The target was large ribosomal subunit protein uL24 from Acinetobacter baumannii.

Target sequence (residues cited without a prefix): MAKIKKGDQVIVIAGKEKGKQGTVLSVSEDRVKVEGLNLVKKHQKPNRVTGAEGGIVTQEASLHISNVAILNATTQKADRVGYQVIDGVKTRVYKSTGESVAVAK

Starting antibody Fv (heavy chain H: and light chain L:, each numbered sequentially): VH: QVQLVQSGAEVKKPGASVKVSCKASGYTFKSSALHWVRQAPGQGLEWMGYIAPLRGKTKYAQNFQDRVTMTRDTSISTAYMELSRLRSDDTAVYYCARRKFLPGRTPENYWGQGTTVTVSS VL: DIVMSQSPSSLSASVGDRVTITCKSSQSLLTPGGNFNNLAWYQQKPGKSPKLLIYWASNRASGVPDRFSGSGSGTDFTLTISSLQPEDFATYYCQQFKDGHTFGQGTKLEIK

Modelled complex:
């Protein structure tokens, strides 16, 4: 079971974005994209199916997953993901408080 | 529809203790912390602390550290706040609340109805 | 604990007025990376639980009219009501959520 998932709230713990917080947009192998962080400019071609006009867009480049940690909503600090069986289901939890981390689907 | 239903009003004498209950429904009780906040008559809101129900982890405000105990019974989805060595200035409405702040998400702001505790001789 | 100080303690105003309430914290509420401030504003009417108005210093909660706005960063924050309506007469609280959930002492807004 992956520790960091799409939809999780994270804080960057290393690198140039250190200390910034955001929502995980995607997870791919050992890298993540976090909304509003590690922004780069990319030339994007028009896409007639989606209606995208193209041009230069700002978008998130990936961060190494080791550079982010789950954000504990109660403590407002970086935390670790643990696991607990809650009502018969193995559930991701914040290690420091035991509160559940929402499962991204 | 998150609901937090608190125990009824209490009248206590100085030196006694009070234990207020807060029964949660509409969400998985074990998965989210509950905060306790009080408000004395004509006064502002005073945060007392929280309990995270799964492991019972607590954090108390400094003013209450030596007098407050927060507990829970996960089998009945109920949190408790106990305040000992009551004084007349502990007269207040006591609220339990589920409040959560995360980047990029609408905050949770659910409050119980409040429990009036009156401390008088 | 982080101490929150509001100013003024009370304020009288008329419908249509612009009102500004300030809040100062004993510690910076700016997140370490500088992209958020751990501050919220609440409205409370007598006999009611507090209603969330503003979170992360400047974001309006769902259903809150756009006459309410929050600003500031670090230790100094402001709630502004651009044109008071009759339903805005209430007590307003700032609250930090960086470490615990401590509140300011409140600002009572009364009709003149």
């Amino acid at each position: 079971m992956a520790k960091i998932k799409k939809g999780d709230q994270v804080i960057v713990i290393a690198g140039k974005e250190k200390g910034k917080q955001g929502t995980v947009l995607s997870v791919s192998e050992d890298r993540v994209k976090v909304e509003g962080l590690n922004l780069v400019k990319k030339h994007q071609k028009p896409n007639r199916v989606t209606g995208a006009e193209g041009g230069i867009v700002t978008q998130e480049a990936s961060l190494h997953i080791s550079n982010v940690a789950i954000l504990n909503a109660t403590t407002q600090k970086a935390d670790r993901v643990g696991y607990q069986v809650i009502d018969g289901v193995k559930t991701r939890v914040y290690k420091s408080t035991g509160e559940s981390v929402a499962v991204a689907k | 529809q998150v609901q937090l239903v608190q125990s009824g009003a209490e009248v206590k004498k100085p030196g006694a203790s009070v234990k207020v209950s807060c029964k949660a429904s509409g969400y998985t009780f074990k998965s989210s912390a509950l905060h306790w906040v009080r408000q004395a008559p004509g006064q502002g809101l005073e945060w007392m602390g929280y309990i995270a129900p799964l492991r019972g982890k607590t954090k108390y405000a400094q003013n209450f550290q030596d007098r407050v105990t927060m507990t829970r019974d996960t089998s009945i989805s109920t949190a408790y706040m106990e305040l000992s060595r009551l004084r007349s200035d502990d007269t207040a409405v006591y609220y339990c609340a589920r409040r959560k702040f995360l980047p990029g998400r609408t905050p949770e702001n659910y409050w119980g109805q409040g429990t009036t505790v009156t401390v008088s001789s | 604990d982080i101490v929150m100080s509001q100013s003024p303690s009370s304020l009288s105003a008329s419908v249509g007025d612009r009102v500004t309430i300030t809040c100062k914290s004993s510690q910076s509420l700016l997140t370490p990376g500088g992209n958020f401030n751990n501050l919220a504003w609440y409205q409370q009417k007598p006999g009611k639980s507090p209603k969330l108005l503003i979170y992360w210093a400047s974001n309006r909660a769902s259903g809150v009219p756009d006459r309410f706005s929050g600003s500031g960063s670090g230790t100094d924050f402001t709630l502004t009501i651009s044109s008071l309506q009759p339903e805005d007469f209430a007590t307003y609280y700032c609250q930090q959520f960086k470490d615990g959930h401590t509140f300011g002492q409140g600002t009572k807004l009364e009709i003149k």

All structures and binding outcomes here were predicted by computation, and none was measured.

Round 1. The binder bearing L:P32Q was predicted to stick to the target about as well as the starting design. In CDR-L1, L:Pro32 had only grazed the target's Gly19, and the longer glutamine rested against it. Meanwhile, CDR-H3 lost its backbone hydrogen bonds to Gln76 and Thr23, which may have offset any local gain. The starting design remained the running best.

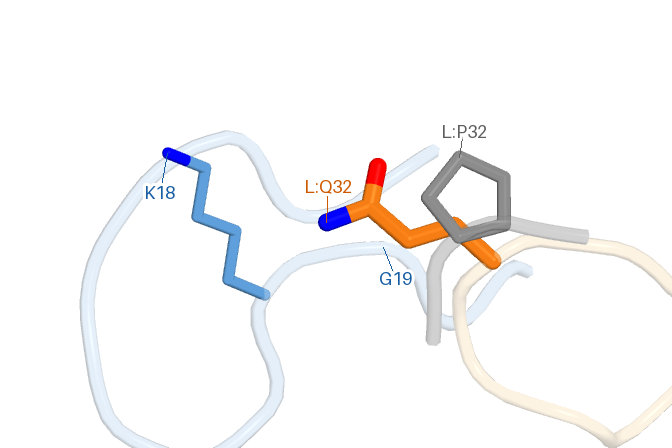
L:P32Q beside the target's Lys18 and Gly19, with the old side chain in gray, the new one in orange and target residues in blue. These views use one predicted model apiece and draw its polar contacts as dashes; the discussion ignores those that don't recur across predictions.

Round 2. As for L:N35V, the binder ended up binding worse in the prediction. L:Asn35 in CDR-L1 had lain against Lys20 and hydrogen-bonded to the backbone of Gln21, both in a target strand. A valine side chain cannot make that bond, and the binder adopted a different pose in which L:Val35 just brushed Thr97. The amide may have helped position the light chain, and it was kept.

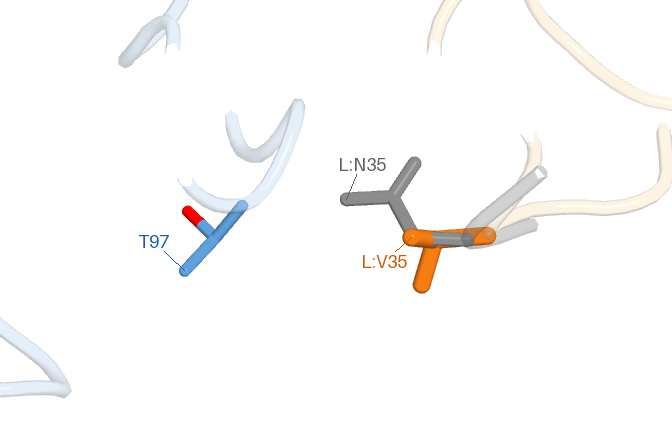
L:N35V with the target's Thr97, the old binder superimposed on the new pose.

Round 3. A quick pass on L:W56L suggested that it badly hurt predicted binding. L:Trp56 in CDR-L2 had made only glancing contact with Gln21 and Gln76, yet the leucine variant could not be placed reliably on the target. Such faint contacts did not explain so large a drop. The mutation was discarded.

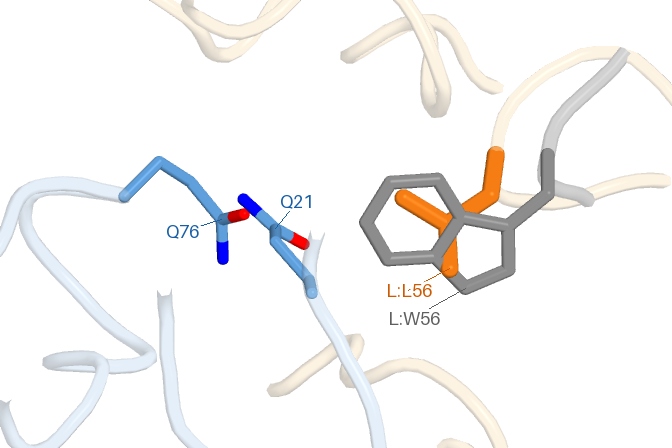
L:W56L with the target's Gln21 and Gln76.

Round 4. The binder bearing H:R55I + H:K100R was predicted to engage the target more tightly than the running best did. In CDR-H2, H:Arg55 had hydrogen-bonded to the backbone of Tyr94 and Lys95, whereas isoleucine settled against Thr97. In CDR-H3, H:Lys100 had leaned on Ala73, whereas arginine reached the backbone of the target's Ser100. Elsewhere, H:Leu102 gained contact with Ala102, and H:Pro103 let go of Thr23 and Leu71.

Isoleucine offers a nonpolar surface to threonine's methyl group, and arginine offers several donors to a loop's backbone carbonyls. Either could have helped, but their effects were not separated. Both mutations entered the running best.

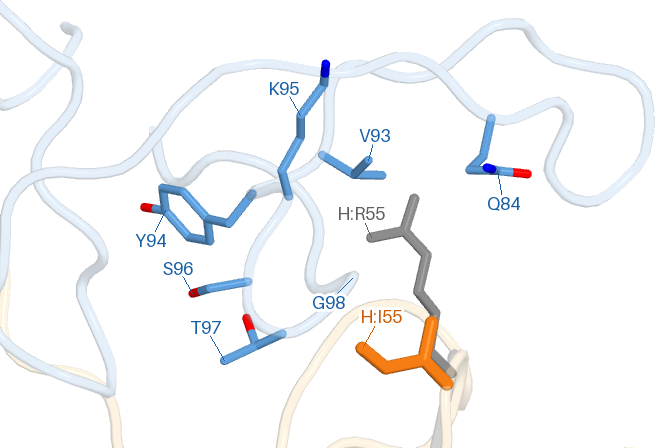
H:R55I with the target's Gln84 and the stretch from Val93 to Gly98.

Round 5. The predicted effect of H:K30L on binding, judged against the running best, was neutral. H:Lys30 in CDR-H1 had skimmed Gly98, and leucine made similarly faint contact with Ile86, Gly98 and Glu99. On the light chain, L:Gly33 and L:Asn35 lost their hydrogen bonds at no evident cost, so the missing bond alone probably did not account for round 2. Lysine stayed.

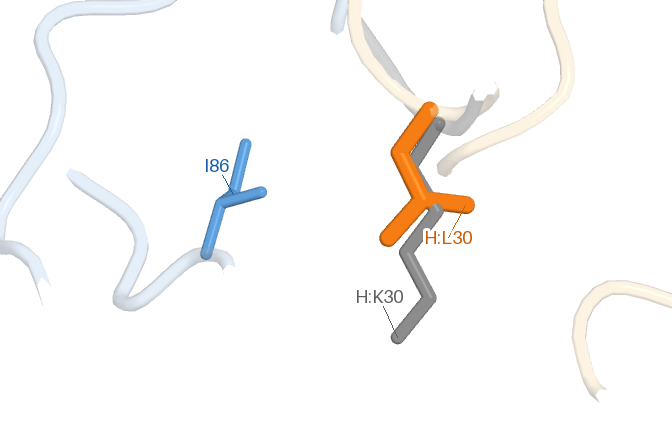
H:K30L beside the target's Ile86.

Round 6. H:L54N was evaluated, and this binder was predicted to bind more strongly than the running best. H:Leu54 in CDR-H2 had sat against Gln84 and Gly98. Asparagine preserved the Gly98 contact and added hydrogen bonds to Gln84 and the Gly98 backbone. An amide of about leucine's size plausibly suited this patch, where a glutamine and a glycine's accessible backbone offered polar partners. H:Lys30 also came to rest on Ile86, and H:Ala52 on Glu99. The mutation was carried forward.

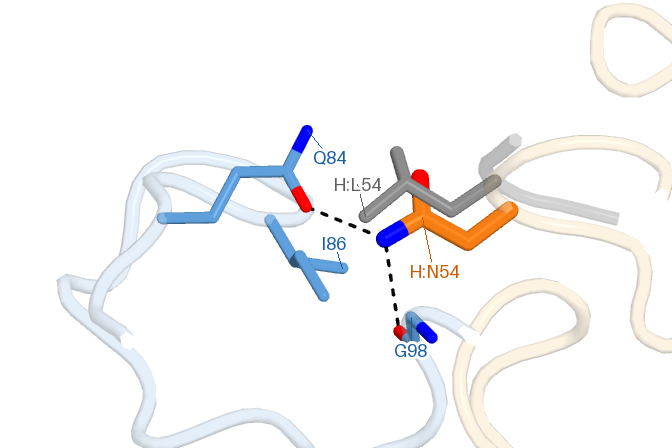
H:L54N with the target's Gln84, Ile86 and Gly98.

Round 7. The binder bearing H:S32R was predicted to stick to the target slightly better than the running best. The short H:Ser32 in CDR-H1 had hardly reached Glu99, while arginine extended to hydrogen-bond with the backbone of Ala102. H:Arg100 gained bonds to Tyr94 and the Val101 backbone, and H:Arg105 met Val103, although H:Ala52 left Glu99. The small gain may have come from this broader hold on the target's C-terminal loop. The mutation joined the running best.

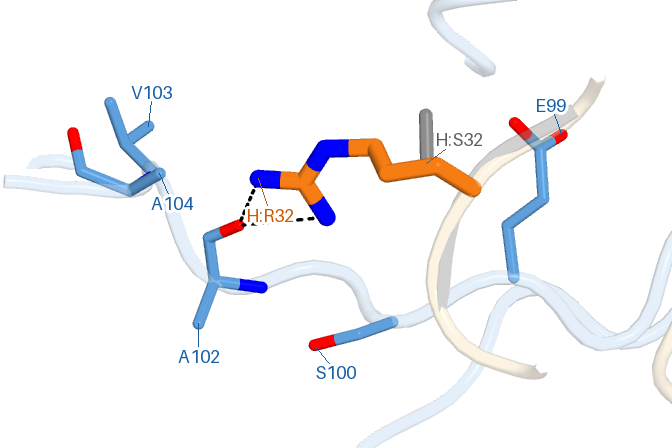
H:S32R with the target's Glu99, Ser100, Ala102, Val103 and Ala104.

Round 8. With H:K30S, the modelled binder ended up binding about as well as before. Lysine's contact with Ile86 dwindled to a light touch from serine, and H:Lys57 came away from Thr97. New contacts included a hydrogen bond from H:Thr28 to Asp87 and packing between H:Leu102 and Val103. Together with round 5, this suggested that the side chain at H:30 mattered little. The running best was unchanged.

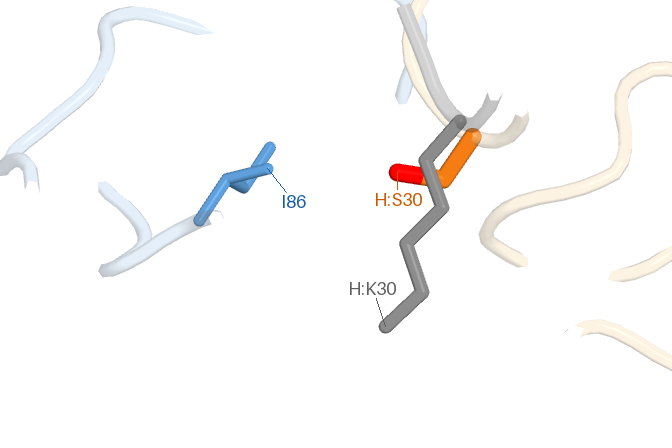
H:K30S beside the target's Ile86.

Round 9. On a quick pass, H:R32M + L:P32L seemed binding-neutral in the prediction. Methionine lost arginine's bond to the Ala102 backbone and only brushed Glu99, and H:Arg100 lost its bonds to Tyr94 and Val101. In exchange, L:Leu32 lay more fully against Gly19 than proline had, H:Ser31 gained a hydrogen bond to Ser100, and H:Ala52 returned to Glu99. The gains and losses may have balanced. Neither mutation was kept.

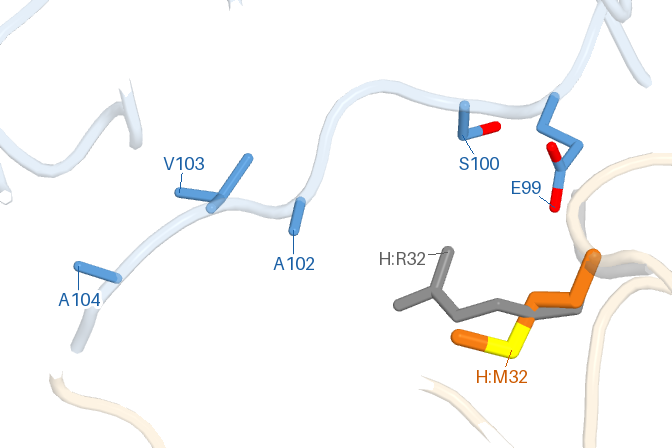
H:R32M with the target's Glu99, Ser100, Ala102, Val103 and Ala104.

Round 10. The binder bearing H:A52N + H:R105S was predicted to engage the target far less tightly than the running best did. In CDR-H2, asparagine touched Thr97 as alanine had, but H:Lys57 moved from Thr97 to the Ser96 backbone, and the backbone of H:Ala33 lost its bond to Glu99. In CDR-H3, H:Arg105 had bonded to the Gly7 backbone and rested on Val103, whereas serine scarcely reached Gln9 and Val103.

A new salt bridge between H:Arg100 and Glu99 did not make up the difference. Crowding at H:52, lost reach at H:105, or both could have been responsible. The pair was dropped.

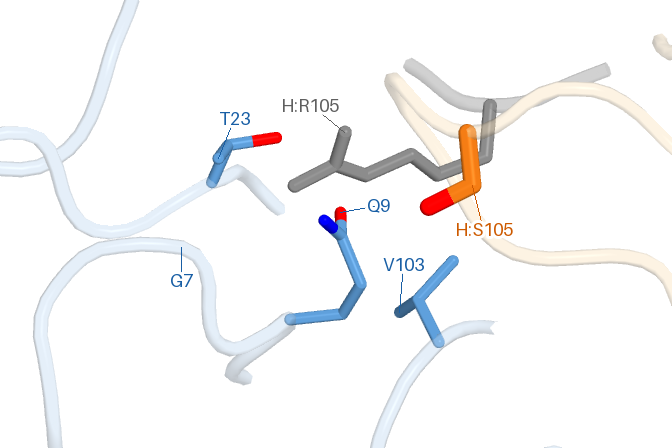
H:R105S with the target's Gly7, Gln9, Thr23 and Val103.

Round 11. The computed effect of H:R100I + L:W56N on binding, judged against the running best, was neutral. Isoleucine gave up arginine's bonds to Tyr94, Ser100 and Val101 and kept only a trace of the Ala73 contact. L:Asn56 made no consistent contact, and L:Thr31 and L:Phe36 left Gln21.

Compensation may have come from H:Thr28 and H:Arg32, which bonded to the backbones of Lys105 and Ser100 respectively, and from H:Ile55, which met Gly98. At least in this combination, neither H:Arg100 nor L:Trp56 was indispensable. The running best retained both.

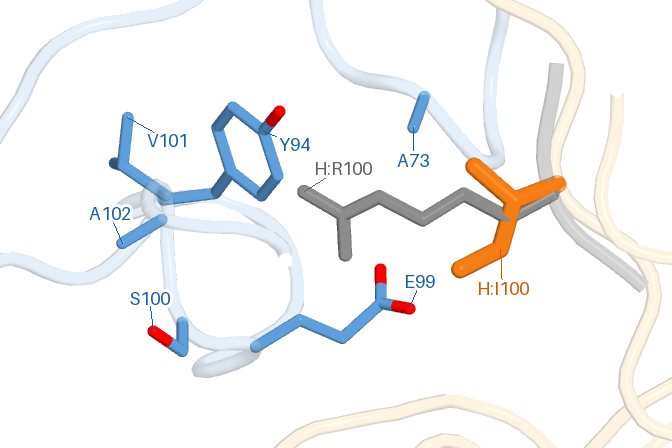
H:R100I with the target's Ala73, Tyr94 and the stretch from Glu99 to Ala102.

Round 12. As for H:R32A + H:R100Y, the binder ended up with far worse predicted binding. Alanine lost the Ala102 bond and merely grazed Glu99 and Val103. Tyrosine lay against Ala73 and Val103 but reproduced none of the hydrogen bonds of H:Arg100. H:Arg105 also lost Val103, and H:Pro103 lost Gln9.

Each arginine had been replaced without a net penalty while the other remained, in rounds 9 and 11. Removing both may have left too few donors for the loop backbone, or the aromatic ring may have fitted poorly. Neither mutation was carried forward.

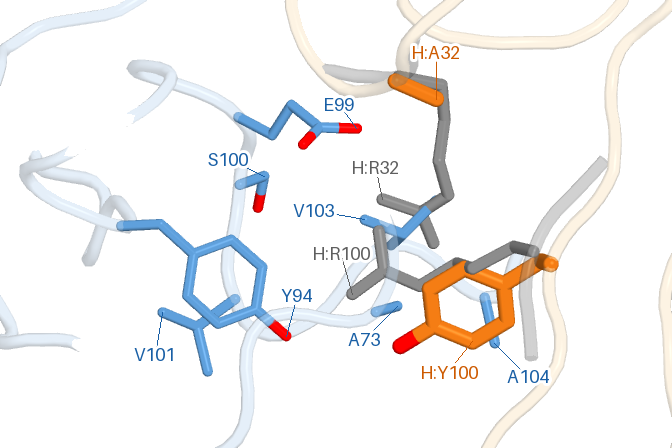
H:R32A + H:R100Y with target residues including Ala73, Tyr94, Glu99, Ser100 and Val103.

Round 13. H:R100W + H:L102Y was evaluated, and this binder was expected to bind more weakly than the running best. Tryptophan traded arginine's hydrogen bonds for packing alone, against Ala73 and Val103. H:Tyr102 kept leucine's contacts with Gln9 and Ala73, added Val103, and bonded to Tyr94 and the Gln9 backbone. However, H:Phe101 lost its backbone bond to Gln76, H:Pro103 left Gln21 and H:Lys30 left Ile86. Two larger rings may have shifted CDR-H3 enough to outweigh their new contacts. The pair was set aside.

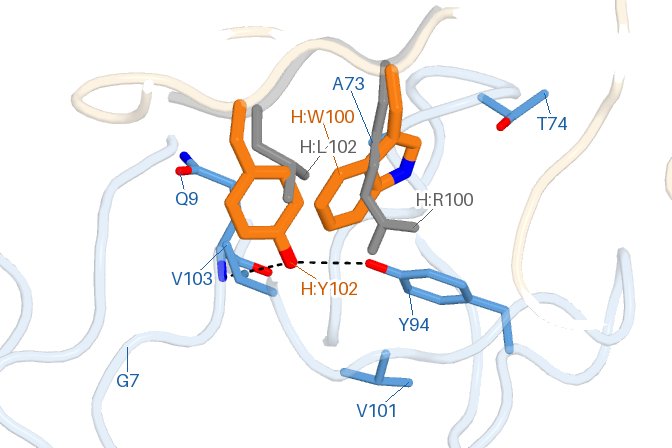
H:R100W + H:L102Y with target residues including Gln9, Ala73, Tyr94, Val101 and Val103.

Round 14. The binder bearing H:N54L + L:T31S was predicted to stick to the target about as well as the running best. Restoring leucine replaced the hydrogen bonds to Gln84 and Gly98 with simple packing, and serine in CDR-L1 loosened threonine's contact with Gln21. H:Arg32 lost its Ala102 bond, while H:Ala33 met Glu99, L:Pro32 met Ile11 and the H:Pro103 backbone bonded to Gln9. These gains may have masked the reversal of round 6, though the contacts did not settle the question. The running best stood.

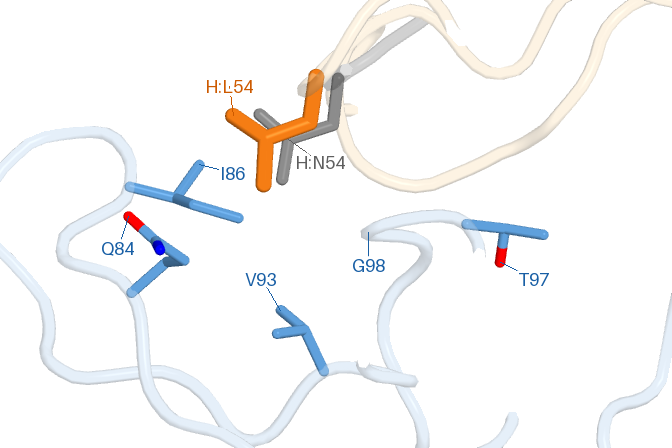
H:N54L with the target's Gln84, Ile86, Val93, Thr97 and Gly98.

The overall best was the design from round 7, carrying H:S32R + H:L54N + H:R55I + H:K100R. It was predicted to bind far better than the starting design, and its interface was modelled with confidence.

Final sequence: VH: QVQLVQSGAEVKKPGASVKVSCKASGYTFKSRALHWVRQAPGQGLEWMGYIAPNIGKTKYAQNFQDRVTMTRDTSISTAYMELSRLRSDDTAVYYCARRRFLPGRTPENYWGQGTTVTVSS VL: DIVMSQSPSSLSASVGDRVTITCKSSQSLLTPGGNFNNLAWYQQKPGKSPKLLIYWASNRASGVPDRFSGSGSGTDFTLTISSLQPEDFATYYCQQFKDGHTFGQGTKLEIK

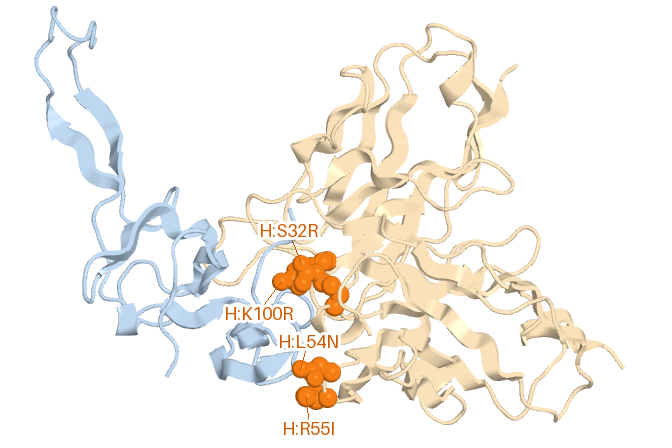
The whole final complex, with the target in pale blue, the binder in pale orange and the side chains that differ from the start as orange spheres.

Overall, the predictions favored a heavy chain that held the target's Thr97 to Val103 loop, largely through its backbone. That meant long hydrogen-bond donors at H:32 and H:100, with arginine at one or both, and a nonpolar isoleucine against Thr97 at H:55, although the latter was introduced only alongside H:K100R. At H:54 they favored a small amide bridging Gln84 and Gly98, an advantage that was not evident when leucine returned with L:T31S.

Around this core, the best design kept a small alanine at H:52, a long arginine at H:105 reaching Gly7 and Val103, and nonpolar H:Leu102 and H:Pro103 against Gln9 and its neighbors. CDR-L1, including the amide of L:Asn35, lay along the Gly19 to Gln21 strand, while H:30 and L:32 tolerated the substitutions tried. The predictions argued against valine at L:35 and leucine at L:56. On the evidence of paired mutations only, they also argued against aromatic rings at H:100, removing the arginines at H:32 and H:100 together, and enlarging H:52 while shortening H:105.